The target is an acyl carrier protein from Desulfomonile tiedjei, a member of a family of small proteins that carry growing acyl chains between enzymes. The site is a largely helical, strongly acidic surface with a few exposed hydrophobic side chains, and the binder is a nanobody.

Target sequence: MDDIESRVVELVAEVLVDVNKENIQLSSKIVEDLGAESLDIYDMIALLEDEFGMEITDEQVEKIQTVQDVADFIRQQKAS

Starting nanobody: QVQLVESGGGSVQAGGSLRLSCVASGDTSRVNAMGWFRQAPGKEREGVAALFTKDGSTYYADSVKGRFTVSLDNAKNTVYLQMNSLKPEDTALYYCAAGIVSKPRLLDPERYRYWGQGTQVTVSA

A model of the two together, with the target as the first chain:
């Protein structure tokens, strides 16, 4: 797991306090597998925006399903 | 878990002033935003004033700019709303809120996790 992926897993575990960090995989679906609700997703988005200095639109949020999708999105934005 | 307790509401005549207080307790280490929201009967809850705790930036609804001031006392974990030049249209139940919110969304009530019970402000003509 690279630095971006590791940091995304840490942020997910910080928001979803009932989820064991060791059980979070890049393939984990944030809603279906990890049980995130809408407010959890917004909290994750706000933390990601602050940490990585970016703005994530509602349209882009709709395309994110897995932990890996979040990491891929961050990589894509930083490479632009 | 964060608990928010508002105080300072009341009745005042138009042109008057009130200061609302909101004391935060519990685990506030992750909270990066605090703000004031209001709801008048028959209307949706709307953002009034908020601040981003990291840099102290403040944000106001257009309807209250120049009249209301939001501030934070970190030592007391207390956010204030100074309301001057009050109008009957300011009559509402005022809520304190806290959460993890990015700056463009600071006046969006749907982005806040923690809420107080509210304190009533009534402004008579």
């Amino acid at each position: 797991m690279d630095d971006i992926e590791s940091r995304v897993v840490e942020l997910v575990a910080e928001v979803l306090v009932d989820v064991n960090k060791e059980n979070i995989q890049l393939s984990s679906k944030i809603v279906e597998d990890l049980g995130a609700e809408s407010l959890d997703i917004y909290d994750m988005i706000a933390l990601l925006e602050d940490e990585f200095g970016m703005e994530i639109t509602d349209e882009q949020v709709e395309k994110i399903q897995t932990v890996q999708d979040v990491a891929d999105f961050i990589r894509q934005q930083k490479a632009s | 878990q964060v608990q928010l307790v508002e105080s300072g509401g009341g009745s005042v005549q138009a042109g008057g002033s009130l200061r609302l207080s909101c004391v935060a307790s519990g685990d506030t280490s992750r909270v990066n935003a605090m703000g004031w929201f209001r709801q008048a009967p028959g209307k949706e809850r709307e953002g009034v004033a908020a601040l981003f705790t990291k840099d102290g930036s403040t944000y106001y609804a257009d309807s209250v700019k120049g009249r209301f001031t939001v501030s934070l006392d970190n030592a007391k974990n207390t956010v204030y709303l100074q309301m001057n030049s009050l109008k009957p249209e300011d009559t509402a139940l005022y809520y304190c809120a806290a959460g993890i919110v990015s700056k463009p969304r600071l006046l969006d009530p749907e982005r806040y996790r923690y809420w107080g019970q509210g304190t009533q402000v009534t402004v008579s003509a």

Every structure and binding outcome here is computed, and none has been measured. Residues are numbered sequentially along each chain, without an antibody numbering scheme.

In the starting model, Arg30 in the nanobody's CDR1 loop forms a salt bridge with target Glu14, and Lys54 in CDR2 pairs with target Asp50. CDR3 supplies the rest, meeting the target's acidic Asp40, Asp43, Glu49 and Asp58 and resting against its Leu39, Tyr42, Ala46 and Leu47. Each variant is made from, and compared with, the best design so far, called the parent. All substitutions are in the nanobody.

## Variant 1

I100Q/S102I/Y112G/R113K alters CDR3. Ile100 lies against target Asp43 and Leu47, while Ser102 touches target Ala46 and hydrogen-bonds to Glu49. Tyr112 grazes target Leu39, and Arg113 covers that leucine while pairing with target Asp40 and Asp43. The variant is predicted to bind far worse. It has no reliable modelled position on the target, and the loss cannot be assigned to any one substitution.

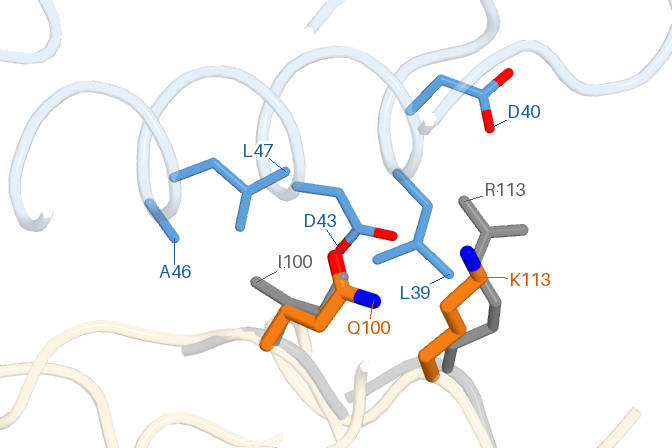
I100Q and R113K overlaid on the parent's pose near target Leu39, Asp40, Asp43 and Leu47, with old side chains gray, new ones orange and target residues blue. Each close-up shows one of several predicted models, with close polar atoms joined by dashes; the text counts only contacts that most of the models share.

## Variant 2

Y112E replaces the tyrosine at the edge of target Leu39. Predicted affinity is lower. Glutamate keeps the same marginal contact, so the cost may come from bringing negative charge toward an acidic surface, or from removing a ring that supports the loop.

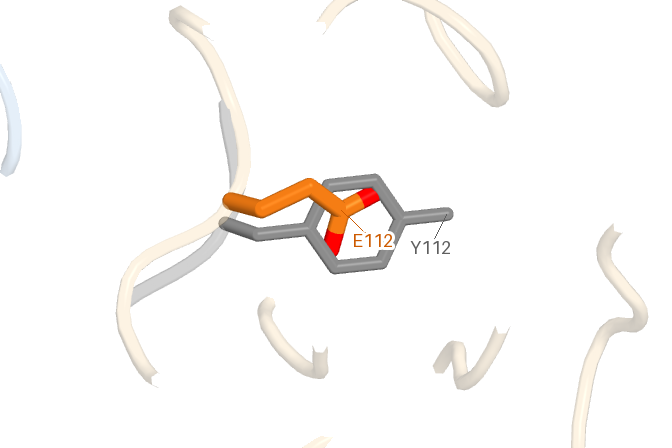
Y112E, with no target residue near enough to be drawn.

## Variant 3

T53I/K54S/I100A/D108T changes Lys54, the partner of target Asp50, and Ile100, beside target Asp43 and Leu47. Thr53 and Asp108 make no lasting contact. Predicted binding is essentially unchanged, and the parent is kept. Ser54 hydrogen-bonds to target Asp50, Ala100 keeps the isoleucine's neighbours, and the nanobody's Arg30 and Phe52 settle against target Leu47 and Asp50, respectively. These gains may offset what the shorter side chains give up.

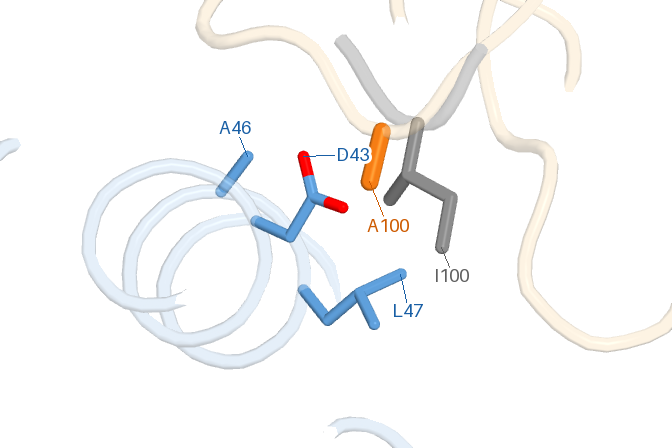
I100A beside target Asp43, Ala46 and Leu47.

## Variant 4

F52K/P104N replaces Phe52, which only brushes target Asp50, and Pro104, which has no stable partner. The predicted effect is positive, and this variant becomes the parent. Lys52 forms a salt bridge with target Asp50, while Asn104 lies against target Glu55 and hydrogen-bonds to it. Both offer a carboxylate a polar partner in place of a nonpolar residue, so either could account for the gain.

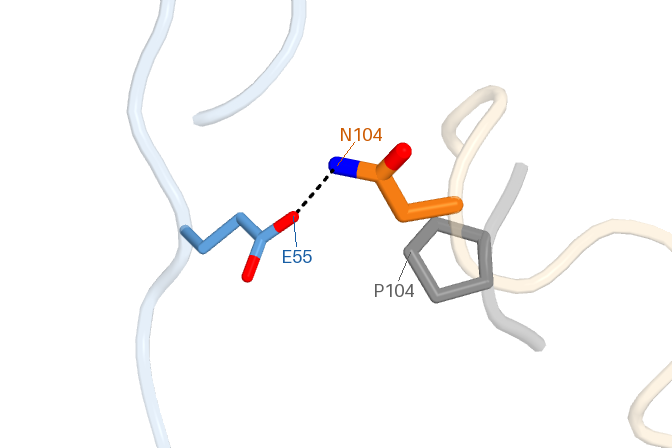
P104N beside target Glu55.

## Variant 5

I100R/K103R/N104R/R105Y rewrites much of CDR3. In the parent, Ile100 contacts target Asp43 and Leu47, and Asn104 bonds to target Glu55. Lys103 and Arg105 only skim target Asp50 and Ile56, respectively. The variant is predicted to bind more tightly, and all four substitutions are carried forward.

Arg100 forms salt bridges with target Glu14 and Asp43 while lying along Asp43, Ala46 and Leu47. Arginine plausibly suits this spot because its aliphatic stem can pack while its charged tip reaches the acids. Arg104 pairs with target Glu55, and Tyr105 hydrogen-bonds to target Asp58. The combined gains apparently outweigh the loss of the Lys52 salt bridge and of Ser102's packing against target Glu49.

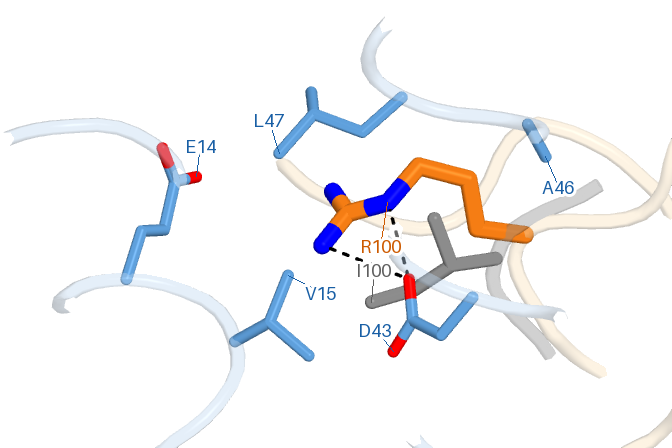
I100R among target Glu14, Val15, Asp43, Ala46 and Leu47.

## Variant 6

S29R changes a CDR1 serine that has no persistent contact with the target. The predicted effect is neutral, and the substitution is not retained. Arg29 finds no partner either, which suggests that extra positive charge is not enough on its own.

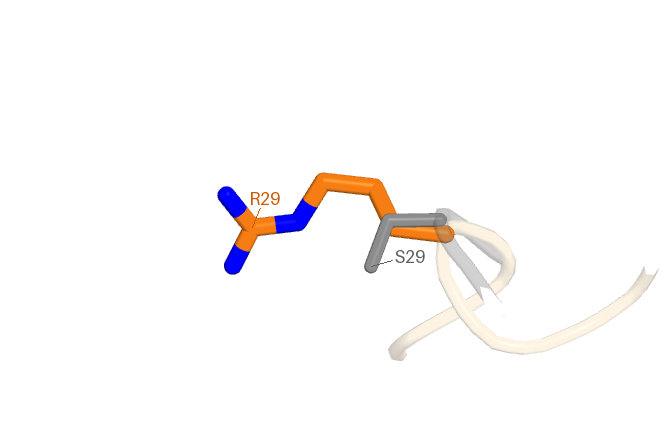
S29R, with no target residue within drawing range.

## Variant 7

V101P/R111K alters Val101, in slight contact with target Ala46, and Arg111, which rests on target Tyr42. Predicted affinity is much lower, and no dependable complex emerges. Proline may distort the CDR3 backbone, or lysine may be a poor substitute for arginine's flat guanidinium group beside an aromatic ring.

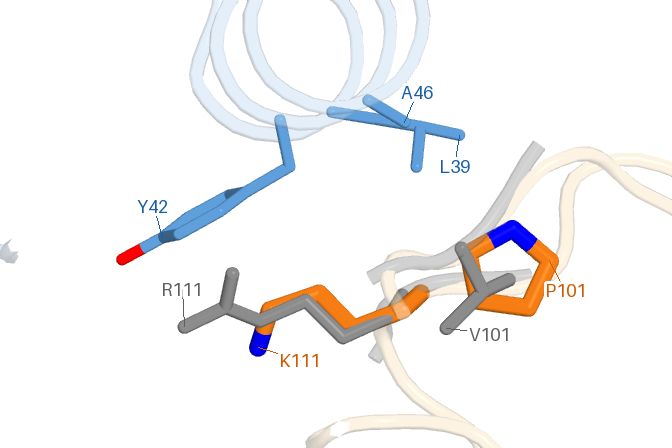
R111K and V101P near target Leu39, Tyr42 and Ala46.

## Variant 8

S102Y/R111F puts aromatic rings in place of Ser102, hydrogen-bonded to target Glu49, and Arg111, against target Tyr42. The result is far inferior by the score. Its placement is uncertain, but crowding at position 102 and lost charge at position 111 are both plausible causes.

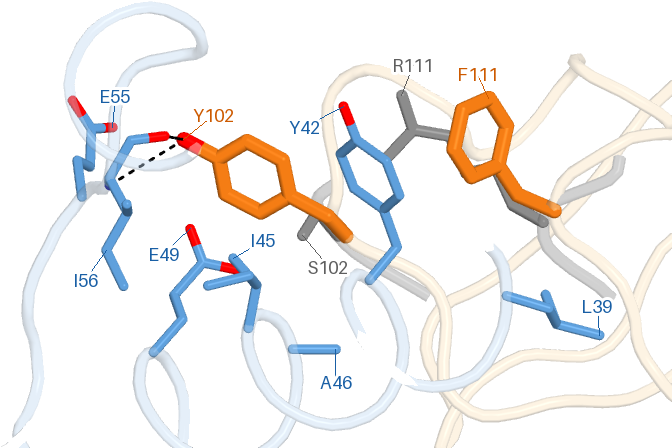
S102Y and R111F near target Tyr42, Ile45, Ala46 and Glu49.

## Variant 9

N32Y/S102A/Y112F/R113T spans CDR1 and CDR3. Asn32 and Ser102 hydrogen-bond to target Asp50 and Glu49, respectively. Tyr112 skims target Leu39, and Arg113 engages target Leu39, Asp40 and Asp43. The variant is predicted to bind much more weakly, with no trustworthy arrangement to inspect. Replacing several partners of the target's acids at once probably contributes.

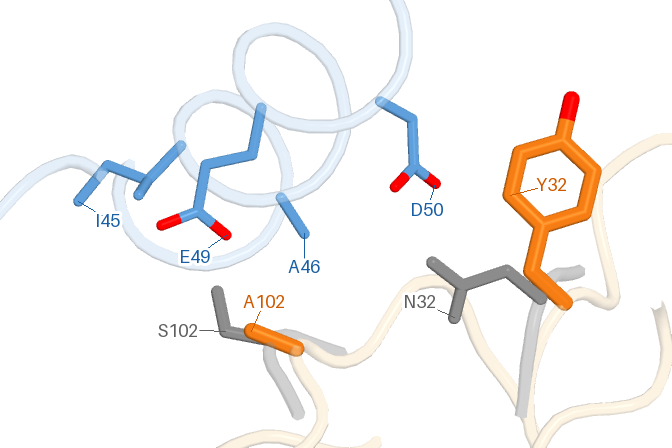
S102A and N32Y overlaid on the parent's pose near target Ala46, Glu49 and Asp50.

## Variant 10

Y105W/R113K exchanges the tyrosine bonded to target Asp58 and the arginine paired with target Asp40 and Asp43. The predicted effect is strongly negative, and the binding mode is unresolved. Each substitution preserves a chemical class, but tryptophan lacks the hydroxyl and lysine is less able to span neighbouring carboxylates. Either difference could matter.

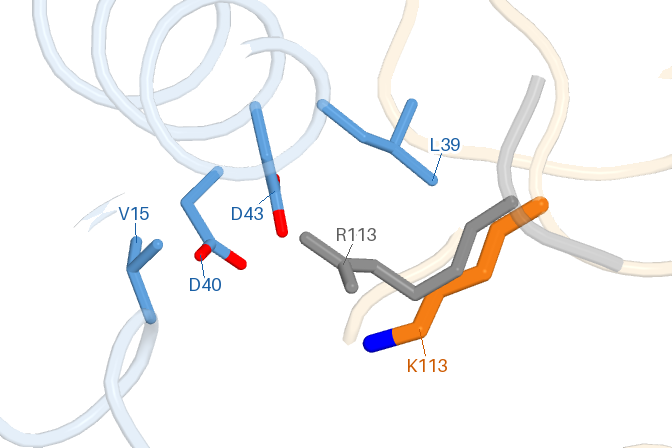
R113K beside target Val15, Leu39, Asp40 and Asp43.

## Variant 11

R111A/R113T replaces the arginine on target Tyr42 and the one on target Leu39, Asp40 and Asp43. This variant is predicted to bind far worse and cannot be placed with confidence. The short, neutral side chains presumably lack the reach and charge that this end of CDR3 uses.

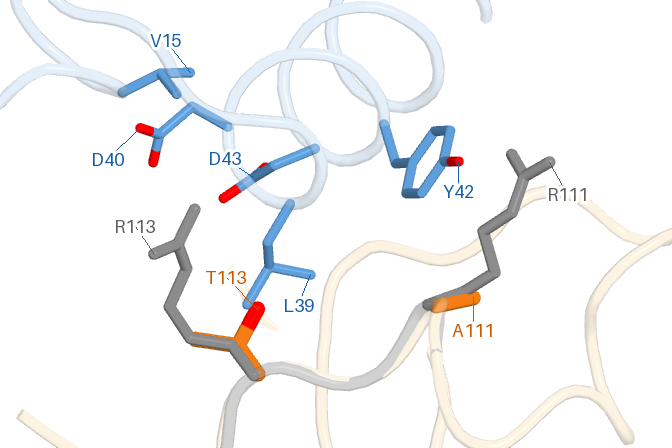
R113T and R111A overlaid on the parent's pose near target Leu39, Asp40, Tyr42 and Asp43.

## Variant 12

V101S/R111A changes the valine that grazes target Ala46 and the arginine against target Tyr42. Predicted affinity is far lower. Yet both new residues keep those contacts, while Arg104 gains a salt bridge to target Asp58 and Tyr105 meets target Tyr42. The contacts do not explain the loss, though reduced positive charge or a looser loop might.

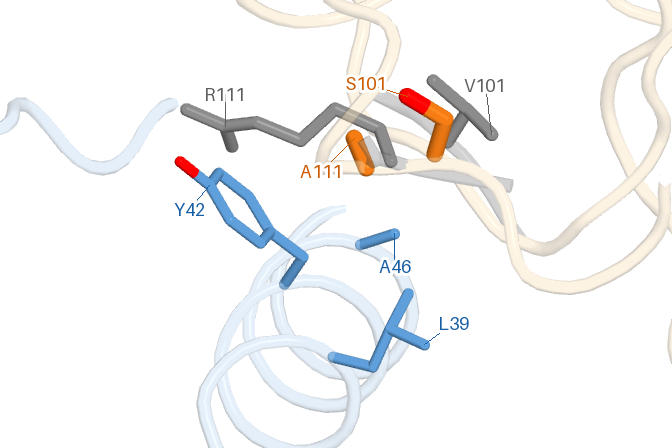
R111A and V101S near target Leu39, Tyr42 and Ala46.

## Variant 13

R30S/Y105F/Y112N/R113E alters Arg30, against target Glu14, and Tyr105, bonded to target Asp58. It also changes Tyr112, near target Leu39, and Arg113, paired with target Asp40 and Asp43. By the score, the variant is greatly inferior, and its contacts cannot be read reliably. Glu113 would be expected to repel the target's aspartates, although the other substitutions may share responsibility.

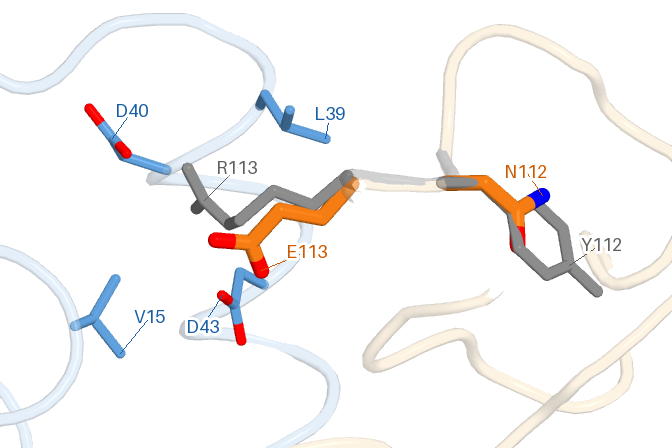
R113E and Y112N overlaid on the parent's pose near target Leu39, Asp40 and Asp43.

## Variant 14

R113W changes only the arginine that lies on target Leu39 and pairs with Asp40 and Asp43. The nanobody is predicted to bind far more weakly, and no convincing complex is found. Here the effect belongs to a single position. Tryptophan could in principle cover a leucine but cannot form salt bridges, so lost charge pairing, perhaps with added bulk, is the likely cause.

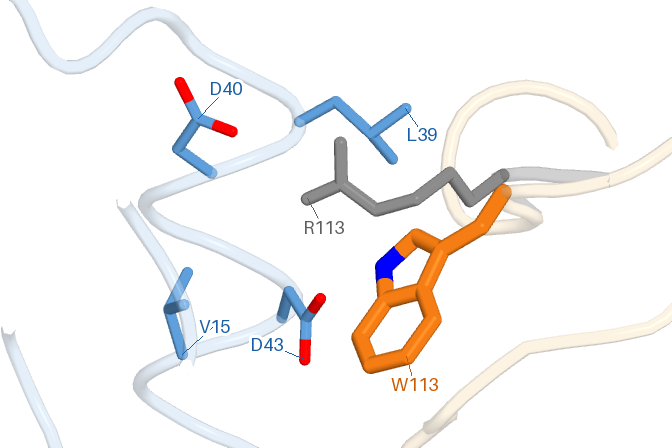
R113W overlaid on the parent's pose near target Leu39, Asp40 and Asp43.

## Variant 15

S102M/R104P replaces the serine bonded to target Glu49 and the arginine paired with target Glu55. The predicted effect is large and negative, leaving the nanobody's position in doubt. Neither new side chain can reproduce those polar interactions, and proline may also bend the loop unfavorably in this parent.

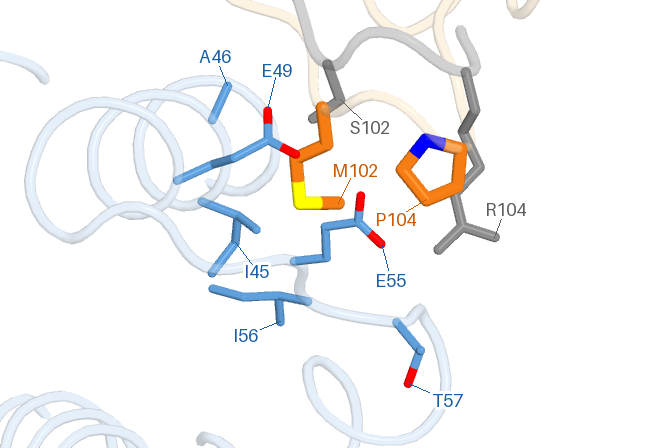
S102M and R104P near target Ile45, Ala46, Glu49 and Glu55.

## Variant 16

N32R/S102L alters Asn32 and Ser102, the hydrogen-bond partners of target Asp50 and Glu49. The variant is predicted to bind worse. Arg32 makes no lasting contact, and Leu102 lies against target Ala46 and Glu49 without a hydrogen bond. Arg100 also loses its hold on target Asp43, as does Arg104 on target Glu55, suggesting that the larger side chains displace CDR3.

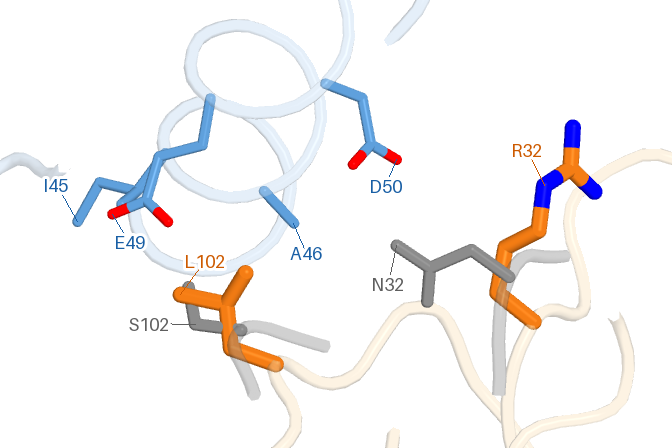
S102L and N32R near target Ile45, Ala46, Glu49 and Asp50.

## Variant 17

R100L replaces the arginine that links target Glu14 and Asp43 and lies across Ala46 and Leu47. Predicted affinity is lower. Leucine still touches target Asp43 and Leu47 but forms no salt bridges, and a restored pairing of Lys52 with target Asp50 does not compensate. Arginine's charged tip thus appears to add something that packing alone cannot.

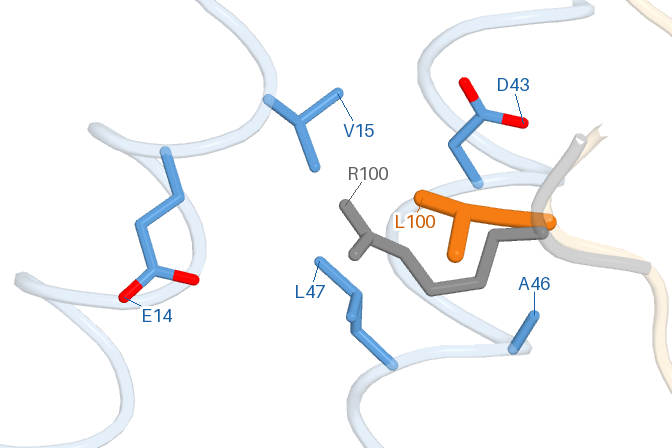
R100L among target Glu14, Asp43, Ala46 and Leu47.

## Variant 18

K52Y/T53I/R100L/R103K again replaces the partner of target Glu14 and Asp43, along with three residues that lack stable contacts. It is inferior to the parent by the score. Leu100 sits as in the previous variant, Tyr52 hydrogen-bonds to target Asp50, and Ile53 and Lys103 remain unengaged. The added substitutions apparently fail to make up for Arg100.

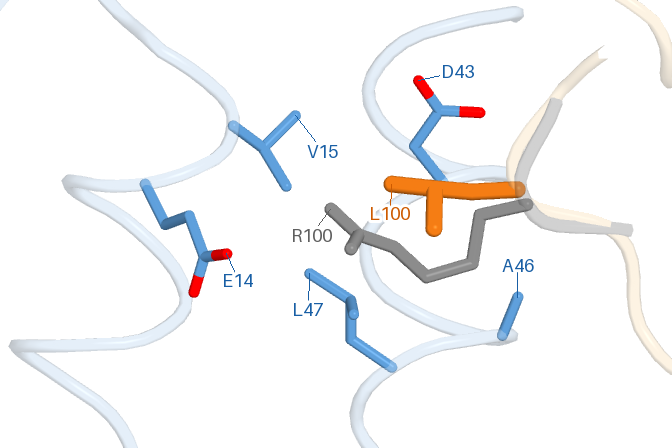
R100L in this combination, near target Glu14, Asp43, Ala46 and Leu47.

## Variant 19

V31Y enlarges a CDR1 residue with no consistent target contact. The variant is predicted to bind better and replaces the parent. Tyr31 has no steady partner either, and Arg100 loses its contact with target Ala46, so the interface does not explain the gain. An indirect effect on loop shape is possible.

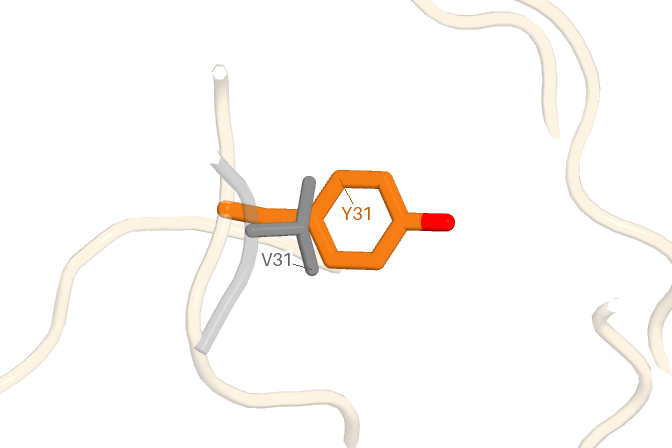
V31Y, with no target residue close enough to show.

## The resulting design

Variant 19 is the best design overall, differing from the start by V31Y/F52K/I100R/K103R/P104R/R105Y. It is predicted to bind far better than the starting nanobody, and its interface is modelled with confidence.

Final sequence: QVQLVESGGGSVQAGGSLRLSCVASGDTSRYNAMGWFRQAPGKEREGVAALKTKDGSTYYADSVKGRFTVSLDNAKNTVYLQMNSLKPEDTALYYCAAGRVSRRYLLDPERYRYWGQGTQVTVSA

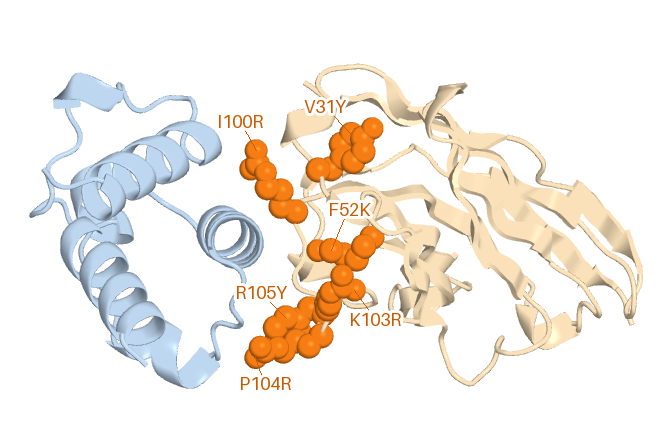
The whole final complex, with the target pale blue, the nanobody pale orange and side chains that differ from the start as orange spheres.

## What the target asks of a binder

The predictions favor arginines in CDR3 placed where they can reach particular acids. Arg100 pairs with target Glu14 and Asp43 while resting on Leu47, and Arg113 pairs with target Asp40 and Asp43 while resting on Leu39. Single substitutions support both choices. Arg104 meets target Glu55 and Arg111 lies against target Tyr42, although these positions are changed only in combination with others.

Around these charges, the models favor hydrogen-bond donors: a small serine at 102 for target Glu49, Asn32 for target Asp50, Tyr105 for target Asp58, and Arg30 for the backbone of target Glu14. Tyrosine is preferred to valine at nanobody position 31, for reasons that remain unclear.

The predictions argue against an acid at nanobody position 112 and leucine in place of Arg100. Every variant that replaces Ser102, Arg111 or Arg113 also fares worse, including combinations that swap arginine for lysine. Positive charge without a partner, as at nanobody position 29, brings no predicted benefit even against so acidic a target.